The site on this target, a thioesterase domain-containing protein from Alphaproteobacteria, posed a problem of mixed chemistry. Its strands offered leucine and isoleucine side chains among arginines and acidic residues, and the adjoining loops carried still more charge. An antibody Fv had to cover the hydrophobic patch while accommodating the polar groups around it. All structures were computed, and every gain or loss of binding was predicted rather than measured.

Target sequence: MPSAQPDPAGPRVRASGCQQMVGFRIDLSHADGHARCHLDIGAQHLNSQDVLHGGIIAMVMDVACGNAASAYFDRQEHPPVVTVSLNTNYLAAVDRGRVTGIGRVTGGGRKLAYVNGELLHEDGTLIATATGVFKRHRLVR

Starting Fv, numbered sequentially along each chain: VH: EVQLQESGPSLVKPSQTLSLTCSVTGDSVSIGLWSWIRKFPGNKLEYMGYIDLTGYTDYHPSLKSRISITRDTSKNQYYLQLNSVTTEDTATYYCARGGAFYWGQGTSVTVSS VL: DIVLTQSPATLSVTPGDSVSLSCRASQSVGIFLHWYQQKSHESPRLLIKYASVLQSGIPSRFSGSGSGTDFTLSINSVETEDFGMYFCQQANSLPRTFGGGTKLEIK

Modelled complex:
Amino acid sequence: MPSAQPDPAGPRVRASGCQQMVGFRIDLSHADGHARCHLDIGAQHLNSQDVLHGGIIAMVMDVACGNAASAYFDRQEHPPVVTVSLNTNYLAAVDRGRVTGIGRVTGGGRKLAYVNGELLHEDGTLIATATGVFKRHRLVR
Amino acid sequence: EVQLQESGPSLVKPSQTLSLTCSVTGDSVSIGLWSWIRKFPGNKLEYMGYIDLTGYTDYHPSLKSRISITRDTSKNQYYLQLNSVTTEDTATYYCARGGAFYWGQGTSVTVSS
Amino acid sequence: DIVLTQSPATLSVTPGDSVSLSCRASQSVGIFLHWYQQKSHESPRLLIKYASVLQSGIPSRFSGSGSGTDFTLSINSVETEDFGMYFCQQANSLPRTFGGGTKLEIK
């Protein structure tokens, strides 16, 4: 099974509106325990210079890092998280192909997680890096 | 520009372990994706697997039980280890950057007793 | 695994001829299909990426077309340096797979 296939734990009950609109795929199936977000670049993802939009880059990184934080807090429950900060460095332009954001937790506690992210093109290019802070969202009844 | 060069034994006996080195210049093996590909007699190509910048590896399912791809960032090298070889592993082995966007020179390996 | 079937297996032509090489996938690979050339005693090199995008440094007489399951590599006015093997590769699904190749040879 290729790593870019749908989540092997089964399809999510509902994809978010952002996910449906943009077309990224979340992947938690890797043995390293890191979260991945895959995107096949289409015309709708490009900026006015016809390269992958910086906002789309940031969103893919946010999804990867947020899912890493969610798994860190509780791998089974996968609680919702909110982004406190995401600092992104843009290193290279790409305009097509498959890209993968990789998020991994570098530290944290009960309520906050610190996450590093990288966006990698399938040709080996490192497109962007990120550091972020994510907060566990507490559901109140 | 990136250059990749394979090195290792040209002859390996059945049941032994094949160990190959890819030496990389012009780029860092700590970044990106680094692959191994082999070409069998008769011009059949097989994508064997890769190692990414996080150290994660993915392998062709038919090889998963006996393949290992590792790297040494201080030497700017990455490696293929294939255990329990048979004559069916006779091939030219290539290292590659990315999925297969840039290829090394290739090294011929014969498995025979 | 996704099987790529290349045809013909061998194509014999005279320099100056225009030719087309076929690659058919057993299921859709979208545009994630790449073409490689391998001359005698050389490594494969990328010619066309994503079905139709010419790789930098490759002569414009090479072009690619198709999507989904049917793909074509075209060489307009074959030159003597073009003889060798041509492989397609799908990169849509793991494991990545290659076609069996087409040998382009002088008639």

In the starting model, heavy-chain Ile31, Leu33, Leu53 and Thr54 covered target Ile102, Glu118, Leu120 and Leu126, while light-chain Phe32 and Tyr50 lay over the stretch from target Arg96 to Arg98. Salt bridges joined heavy-chain Asp52 to target Arg36 and light-chain Arg96 to target Glu122.

The first variant combined heavy-chain T54S with light-chain S93D. The threonine had rested against target Ile102, and the serine had no steady contact. In this variant, the binder's predicted hold on the target was far weaker. No reliable pose emerged, so the cause could have been the lost methyl group, the added negative charge, or both.

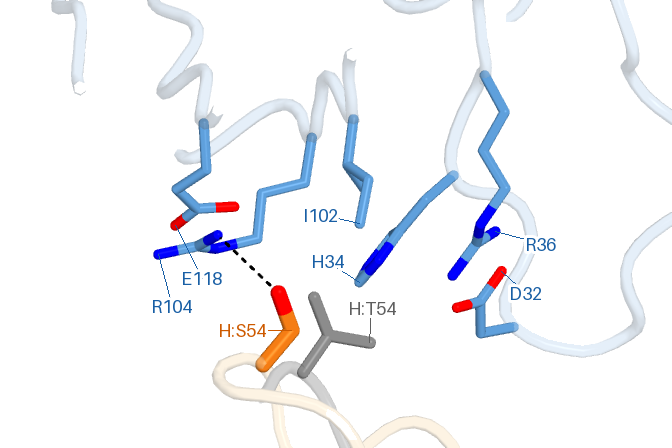
Heavy-chain T54S is shown with the old side chain in gray, the new one in orange, and target residues including Arg36, Ile102 and Arg104 in blue. The close-ups each come from a single predicted structure, whose polar contacts are dashed; the discussion ignores those that don't recur across predictions.

The next variant carried heavy-chain S28L and I31K with light-chain A91S and L94Y. Of the replaced residues, Ile31 had packed against target Leu126, Ala91 had grazed target Arg98 and Glu122, and the others had no steady partner. Swapping these in was predicted to make a stronger binder, and the variant became the current lead. Heavy-chain Lys31 kept the leucine contact, while light-chain Ser91 made a backbone hydrogen bond with target Arg98 and a hydrogen bond to target Glu122. The new leucine and tyrosine found no lasting contact. A small hydroxyl beside a carboxylate plausibly helped, although no substitution was isolated.

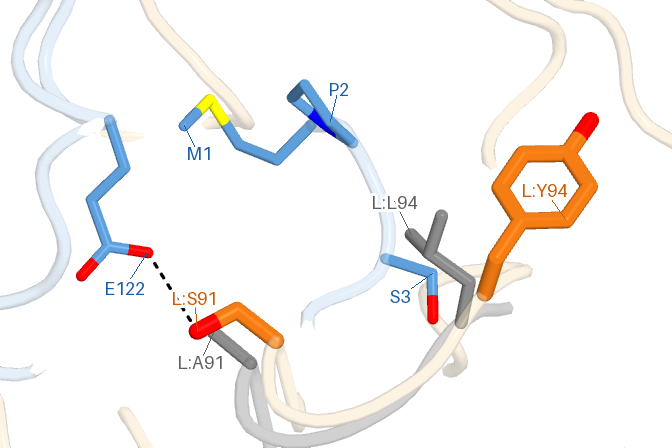
Light-chain A91S and L94Y are shown with target Met1, Pro2, Ser3 and Glu122.

Heavy-chain L53V was then paired with light-chain R96D. The leucine had touched target Glu118, and the arginine had formed the salt bridge to target Glu122. For predicted binding, the pair was very harmful, and no dependable pose was found. The charge reversal may have set two carboxylates against each other, and valine may have lacked leucine's reach.

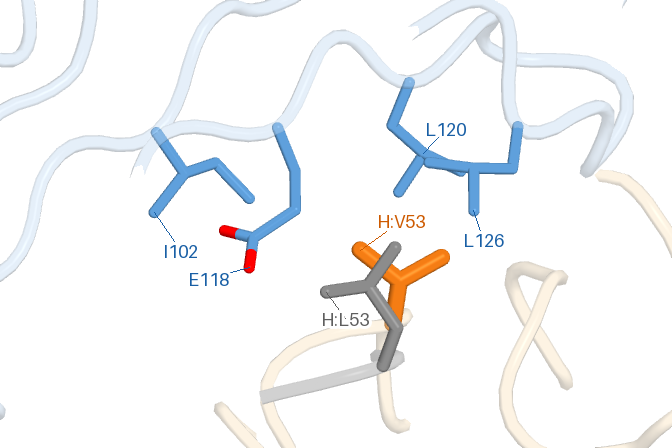
Heavy-chain L53V is laid onto the earlier pose beside target Ile102, Glu118, Leu120 and Leu126.

Heavy-chain Y56L and light-chain F32Q replaced two aromatic rings. The tyrosine had lain against target His30, Asp32 and Arg36, hydrogen bonding to the histidine, and the phenylalanine had covered target Asp40, Gly97, Arg98 and Glu122. The modelled hold was much weaker than that of the current lead. The complex could not be placed with confidence, perhaps because neither replacement offered a broad, flat packing face.

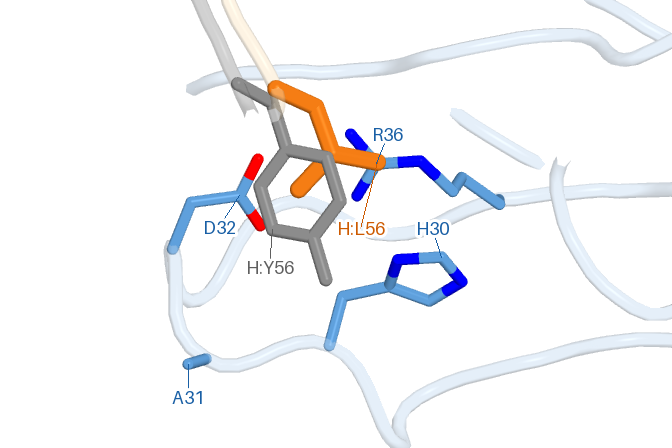
Heavy-chain Y56L is laid onto the earlier pose near target His30, Ala31, Asp32 and Arg36.

Heavy-chain S30A and T57A removed hydroxyls from residues with no steady target contact. The alanines were expected to leave the Fv a stronger binder, and both were carried into the current lead. Neither engaged the target steadily. Elsewhere, heavy-chain Leu33 gained packing against target Glu122, and heavy-chain Tyr56 lost its hydrogen bond to target His30. These contacts did not clearly explain the gain.

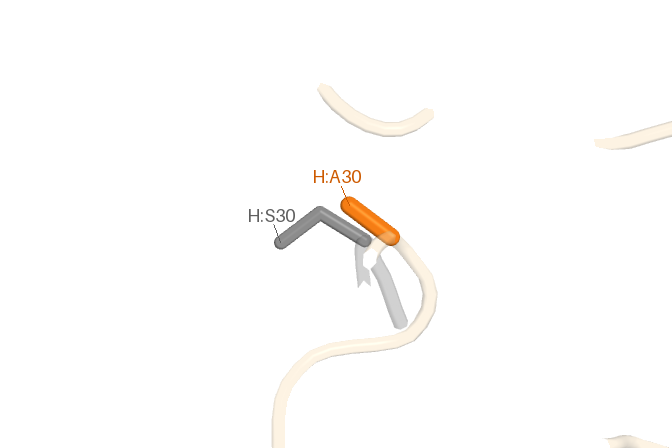
Heavy-chain S30A is shown with no target residue close enough to draw.

Heavy-chain L33F, D52E and L53V came together with light-chain F32L. On the target, the old residues had respectively touched Leu120 and Glu122, paired with Arg36, touched Glu118 and Leu120, and covered Asp40, Gly97 and Arg98. For computed binding, the set was severely harmful and yielded no trustworthy pose. Each substitution kept its broad chemical class, which suggested that size and shape mattered at one or more of these positions.

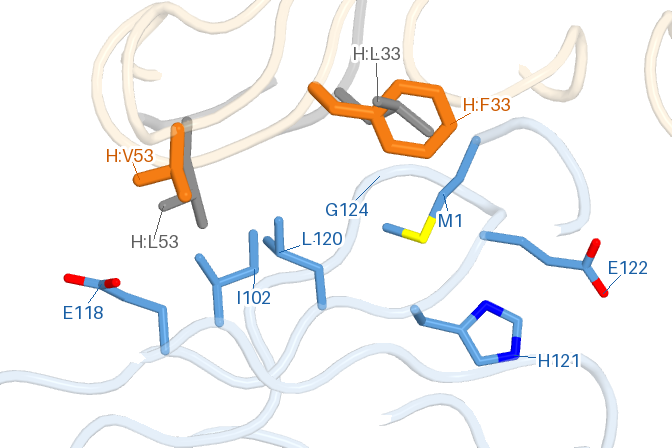
Heavy-chain L33F and L53V are shown with target residues including Ile102, Glu118, Leu120 and Glu122.

Another variant joined heavy-chain Y56T to light-chain F32H, Y50D and N92Y. Heavy-chain Tyr56 had lain along target His30 to Asp32. The light-chain rings had between them covered target Asp40, Arg96 to Arg98 and Glu122, and the asparagine had made a backbone hydrogen bond with target Arg98. The predicted hold was far weaker, with no credible pose. Lost aromatic surface and a new acid near target Glu122 were both possible causes.

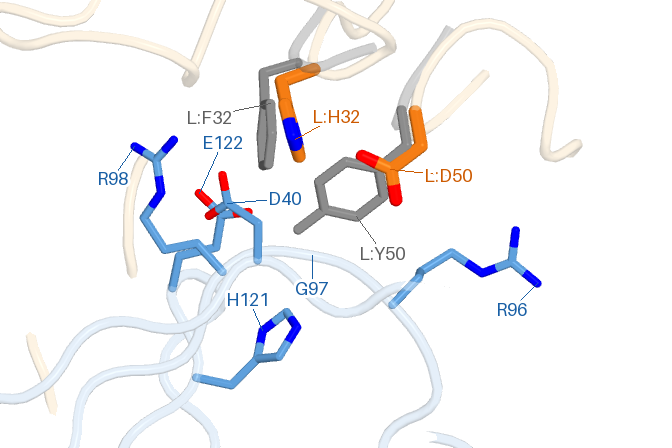
Light-chain F32H and Y50D are laid onto the earlier pose near target Asp40, Arg96, Gly97, Arg98 and Glu122.

Heavy-chain F101Y and light-chain F32Y each added a hydroxyl to a ring. The former ring had touched target Asp123, and the latter target Asp40, Gly97 and Arg98. Swapping in the tyrosines gave a weaker binder by prediction. Heavy-chain Tyr101 kept its contact, while light-chain Tyr32 gained a hydrogen bond to target Asp40 but stopped packing against target Arg98. The new bond may not have repaid the lost packing and the cost of taking hydroxyls out of water.

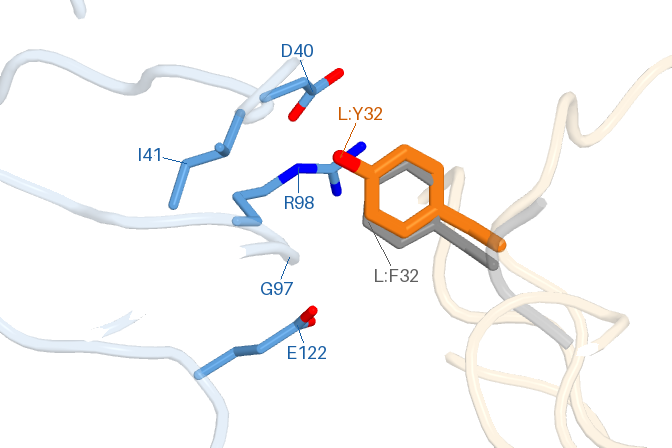
Light-chain F32Y is shown with target Asp40, Ile41, Gly97, Arg98 and Glu122.

Heavy-chain K31L and D52E were tried with light-chain N92D and R96P. The old residues had engaged target Leu126, Arg36, Arg98 and Glu122, respectively. For modelled binding, the combination was very harmful. With no reliable pose, and with both salt-bridging residues changed at once, the loss could not be assigned to any one substitution.

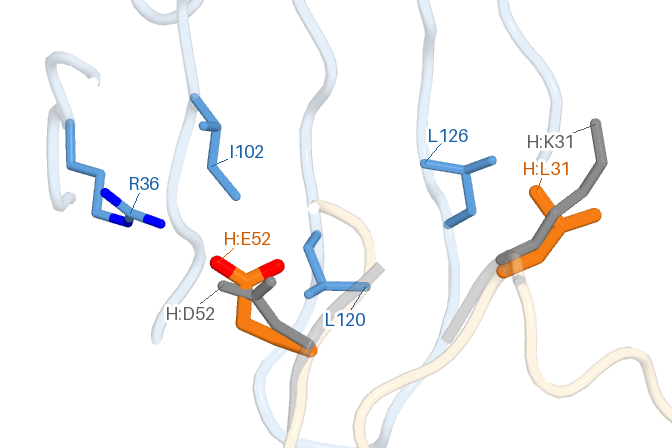
Heavy-chain K31L and D52E are laid onto the earlier pose beside target Arg36, Ile102, Leu120 and Leu126.

Light-chain S93D and R96P then appeared as a pair. The serine had no regular partner, and the arginine had bridged to target Glu122. In this variant, the computed hold was far weaker. Neither new residue made steady contact, the pose shifted, and light-chain Ser91 lost its backbone hydrogen bond with target Arg98. The aspartate, the proline or their combination may have unsettled this loop.

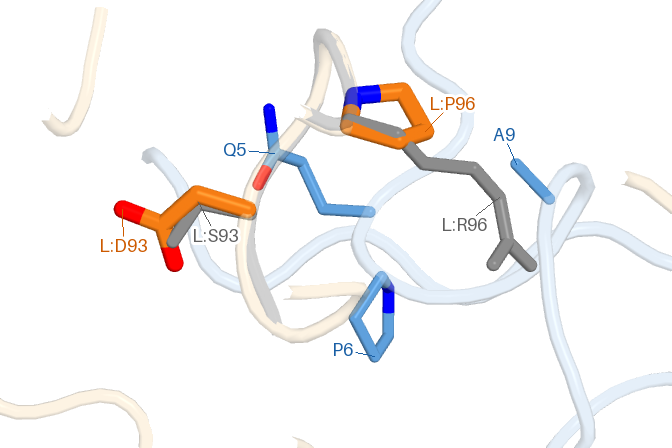
Light-chain R96P and S93D are shown near target Gln5, Pro6 and Ala9, with the old binder laid onto the new pose.

Heavy-chain T54I and R97P were combined with light-chain V53A and S91G. The threonine had touched target Ile102, and the arginine had brushed target Asp123 to Thr125. The valine had packed against target Arg96, and the serine had bonded with target Arg98. These substitutions were predicted to leave a much weaker binder, and no pose was convincing. Proline restricts a backbone and glycine loosens it, so altered loop shapes were one possible explanation.

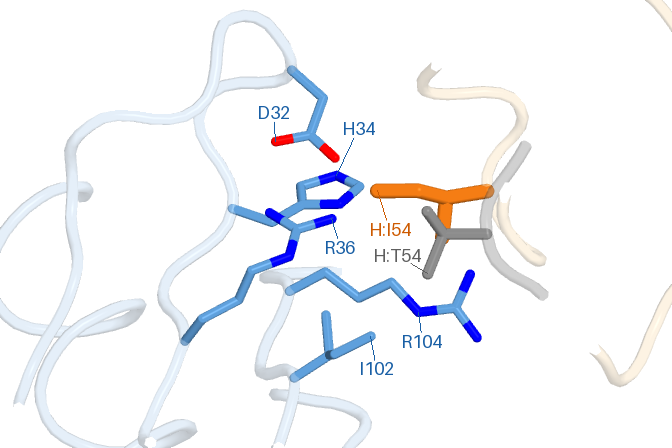
Heavy-chain T54I is laid onto the earlier pose near target Asp32, His34, Arg36, Ile102 and Arg104.

Heavy-chain L33M and Y56F accompanied light-chain Y50G and N92L. The heavy-chain pair had covered target Leu120, Glu122 and His30 to Asp32. Light-chain Tyr50 had packed against target Arg96, Gly97 and Glu122, hydrogen bonding to the glutamate, and the asparagine had bonded with target Arg98. For predicted binding, the set was highly damaging and left the pose uncertain. Removing an entire ring in Y50G was a plausible but unproven contributor.

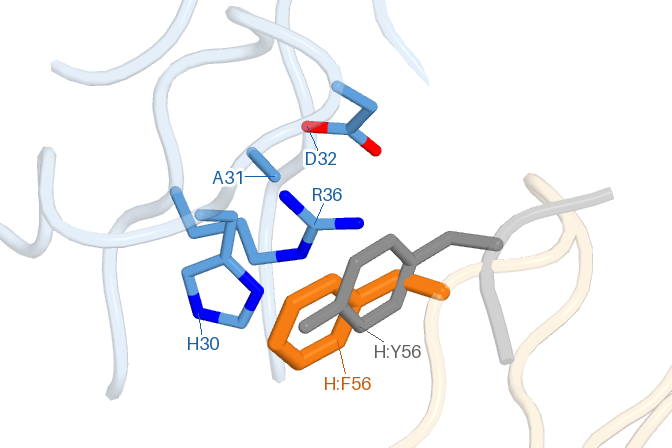
Heavy-chain Y56F is shown with target His30, Ala31, Asp32 and Arg36.

Heavy-chain L53N and light-chain Y50W replaced the leucine on target Glu118 and Leu120 and the tyrosine on target Arg96, Gly97 and Glu122. The binder's expected hold was weaker. Tryptophan kept the tyrosine's contacts and added target His121, and light-chain Asn92 gained a hydrogen bond to target Arg98. However, heavy-chain Asn53 only skimmed the hydrophobic patch, and heavy-chain Leu33 lost target Glu122. Poorer coverage of that patch probably outweighed the light-chain additions.

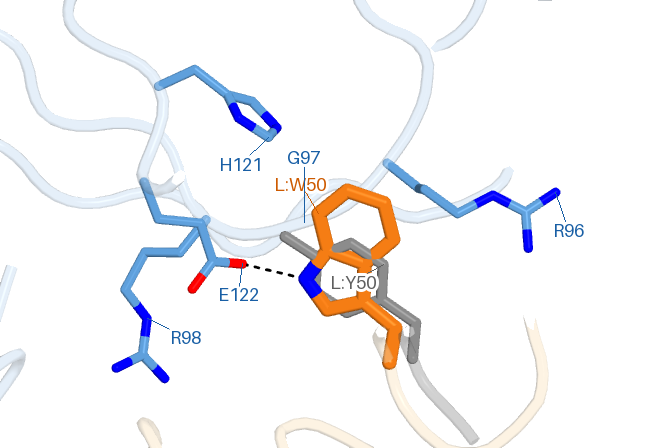
Light-chain Y50W is shown with target Arg96, Gly97, Arg98, His121 and Glu122.

Heavy-chain T54F and G98K changed the threonine against target Ile102 and a glycine in faint contact with target Glu122 to Gly124. Swapping them in left a far weaker binder in the calculation. There was no dependable pose to inspect, but either large side chain may have needed more room than the interface allowed.

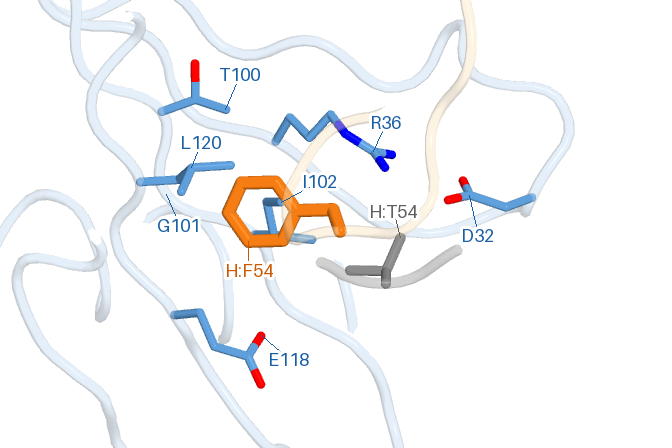
Heavy-chain T54F is laid onto the earlier pose near target residues including Arg36, Ile102, Glu118 and Leu120.

Heavy-chain L33I was paired with light-chain S91Y. The leucine had touched target Leu120 and Glu122, and the serine had made the backbone hydrogen bond with target Arg98. For computed binding, the pair was very harmful. The isoleucine retained only target Leu120. The tyrosine packed against and hydrogen bonded to target Glu122, but the backbone bond and the light-chain Arg96 salt bridge disappeared. The bulky ring may have crowded its neighbours around the glutamate.

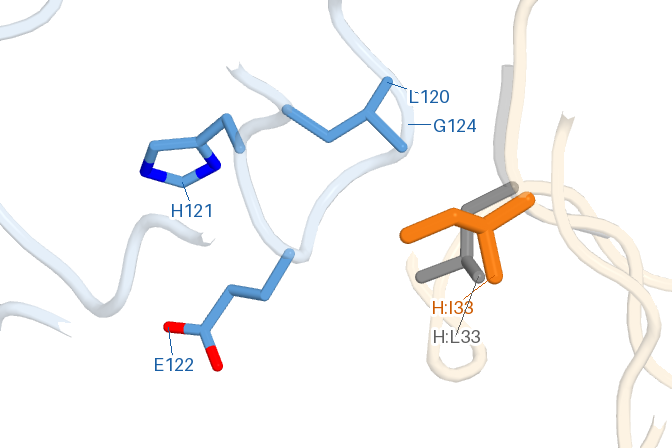
Heavy-chain L33I is shown with target Leu120, His121, Glu122 and Gly124.

Heavy-chain L33Q and F101M altered the same leucine, on target Leu120 and Glu122, and the ring against target Asp123. In this variant, the modelled hold was much weaker. Glutamine kept only target Leu120, while methionine still reached target Asp123. A polar amide on a hydrophobic patch and a flexible chain in place of a ring may both have cost something, though the contacts changed little for so large a loss.

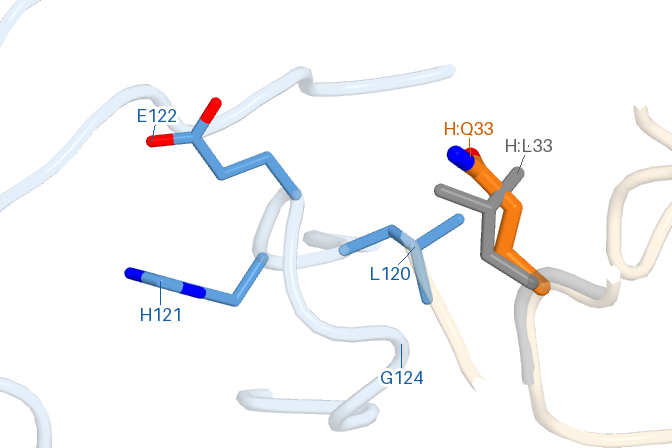
Heavy-chain L33Q is shown beside target Leu120, His121, Glu122 and Gly124.

Light-chain I31S and R96P replaced an isoleucine with no steady contact and the arginine paired with target Glu122. Swapping them in was predicted to give a stronger binder, and this variant became the current lead. Neither new residue held a steady contact, but heavy-chain Leu33, Tyr50 and Arg97 gained packing against target Met1, Pro2 and Gly124, respectively. Removing the long arginine may have made room for the target's N-terminus. The salt bridge was evidently dispensable here, which cast suspicion on light-chain S93D in the earlier pairing with R96P, although I31S might also have compensated.

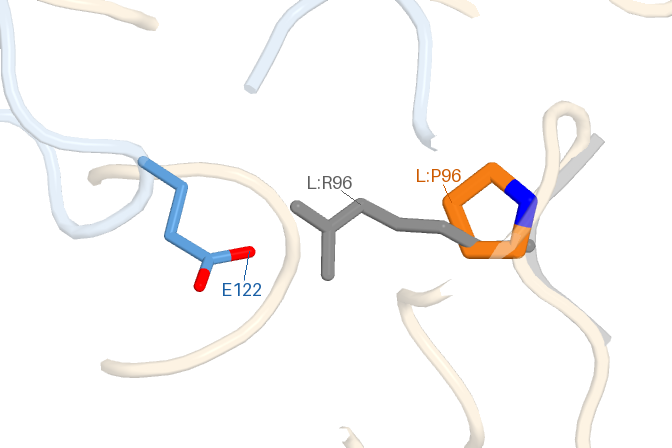
Light-chain R96P is shown with target Glu122.

That variant was the best overall, with predicted binding far better than at the start. It carried heavy-chain S28L, S30A, I31K and T57A, and light-chain I31S, A91S, L94Y and R96P.

Final Fv: VH: EVQLQESGPSLVKPSQTLSLTCSVTGDLVAKGLWSWIRKFPGNKLEYMGYIDLTGYADYHPSLKSRISITRDTSKNQYYLQLNSVTTEDTATYYCARGGAFYWGQGTSVTVSS VL: DIVLTQSPATLSVTPGDSVSLSCRASQSVGSFLHWYQQKSHESPRLLIKYASVLQSGIPSRFSGSGSGTDFTLSINSVETEDFGMYFCQQSNSYPPTFGGGTKLEIK

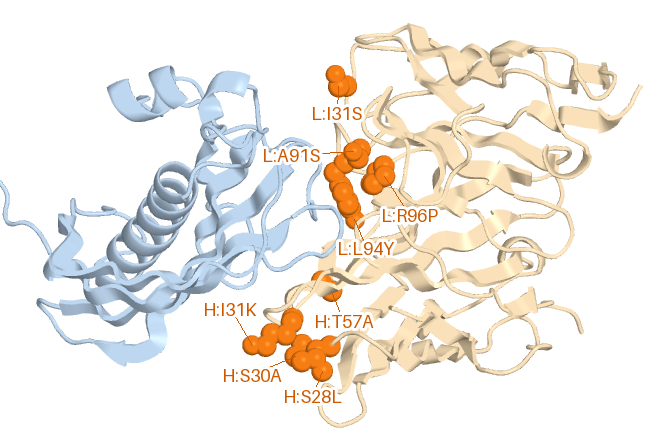
The whole final complex is shown with the target in pale blue, the binder in pale orange, and side chains that differ from the start as orange spheres.

On the heavy chain, the predictions favored Leu33 and Leu53 over target Leu120 and its neighbours, the compact Thr54 against target Ile102 and Arg104, and Asp52 opposite target Arg36. Target Leu126 accepted contact from either isoleucine or lysine at heavy-chain position 31. Aromatic faces covered the polar surroundings, with heavy-chain Tyr56 on target His30 to Asp32, heavy-chain Phe101 on target Glu122 and Asp123, and light-chain Phe32 and Tyr50 across target Arg96 to Arg98.

Around target Glu122, the favored design used neutral hydrogen-bond partners: the heavy-chain Gly99 backbone, light-chain Tyr50 and the small light-chain Ser91. Light-chain Ser91 and Asn92 made backbone hydrogen bonds with target Arg98, while heavy-chain Leu33 and Tyr50 and light-chain Tyr94 received the target's N-terminus. The predictions disfavored variants that removed interface rings, made the central leucines polar or beta-branched, enlarged small contact residues, or put acids into the light-chain loops. Because the substitutions always came in groups, these were patterns rather than single-residue rules, but together they favored keeping the leucine and aromatic contacts intact and making adjustments around them.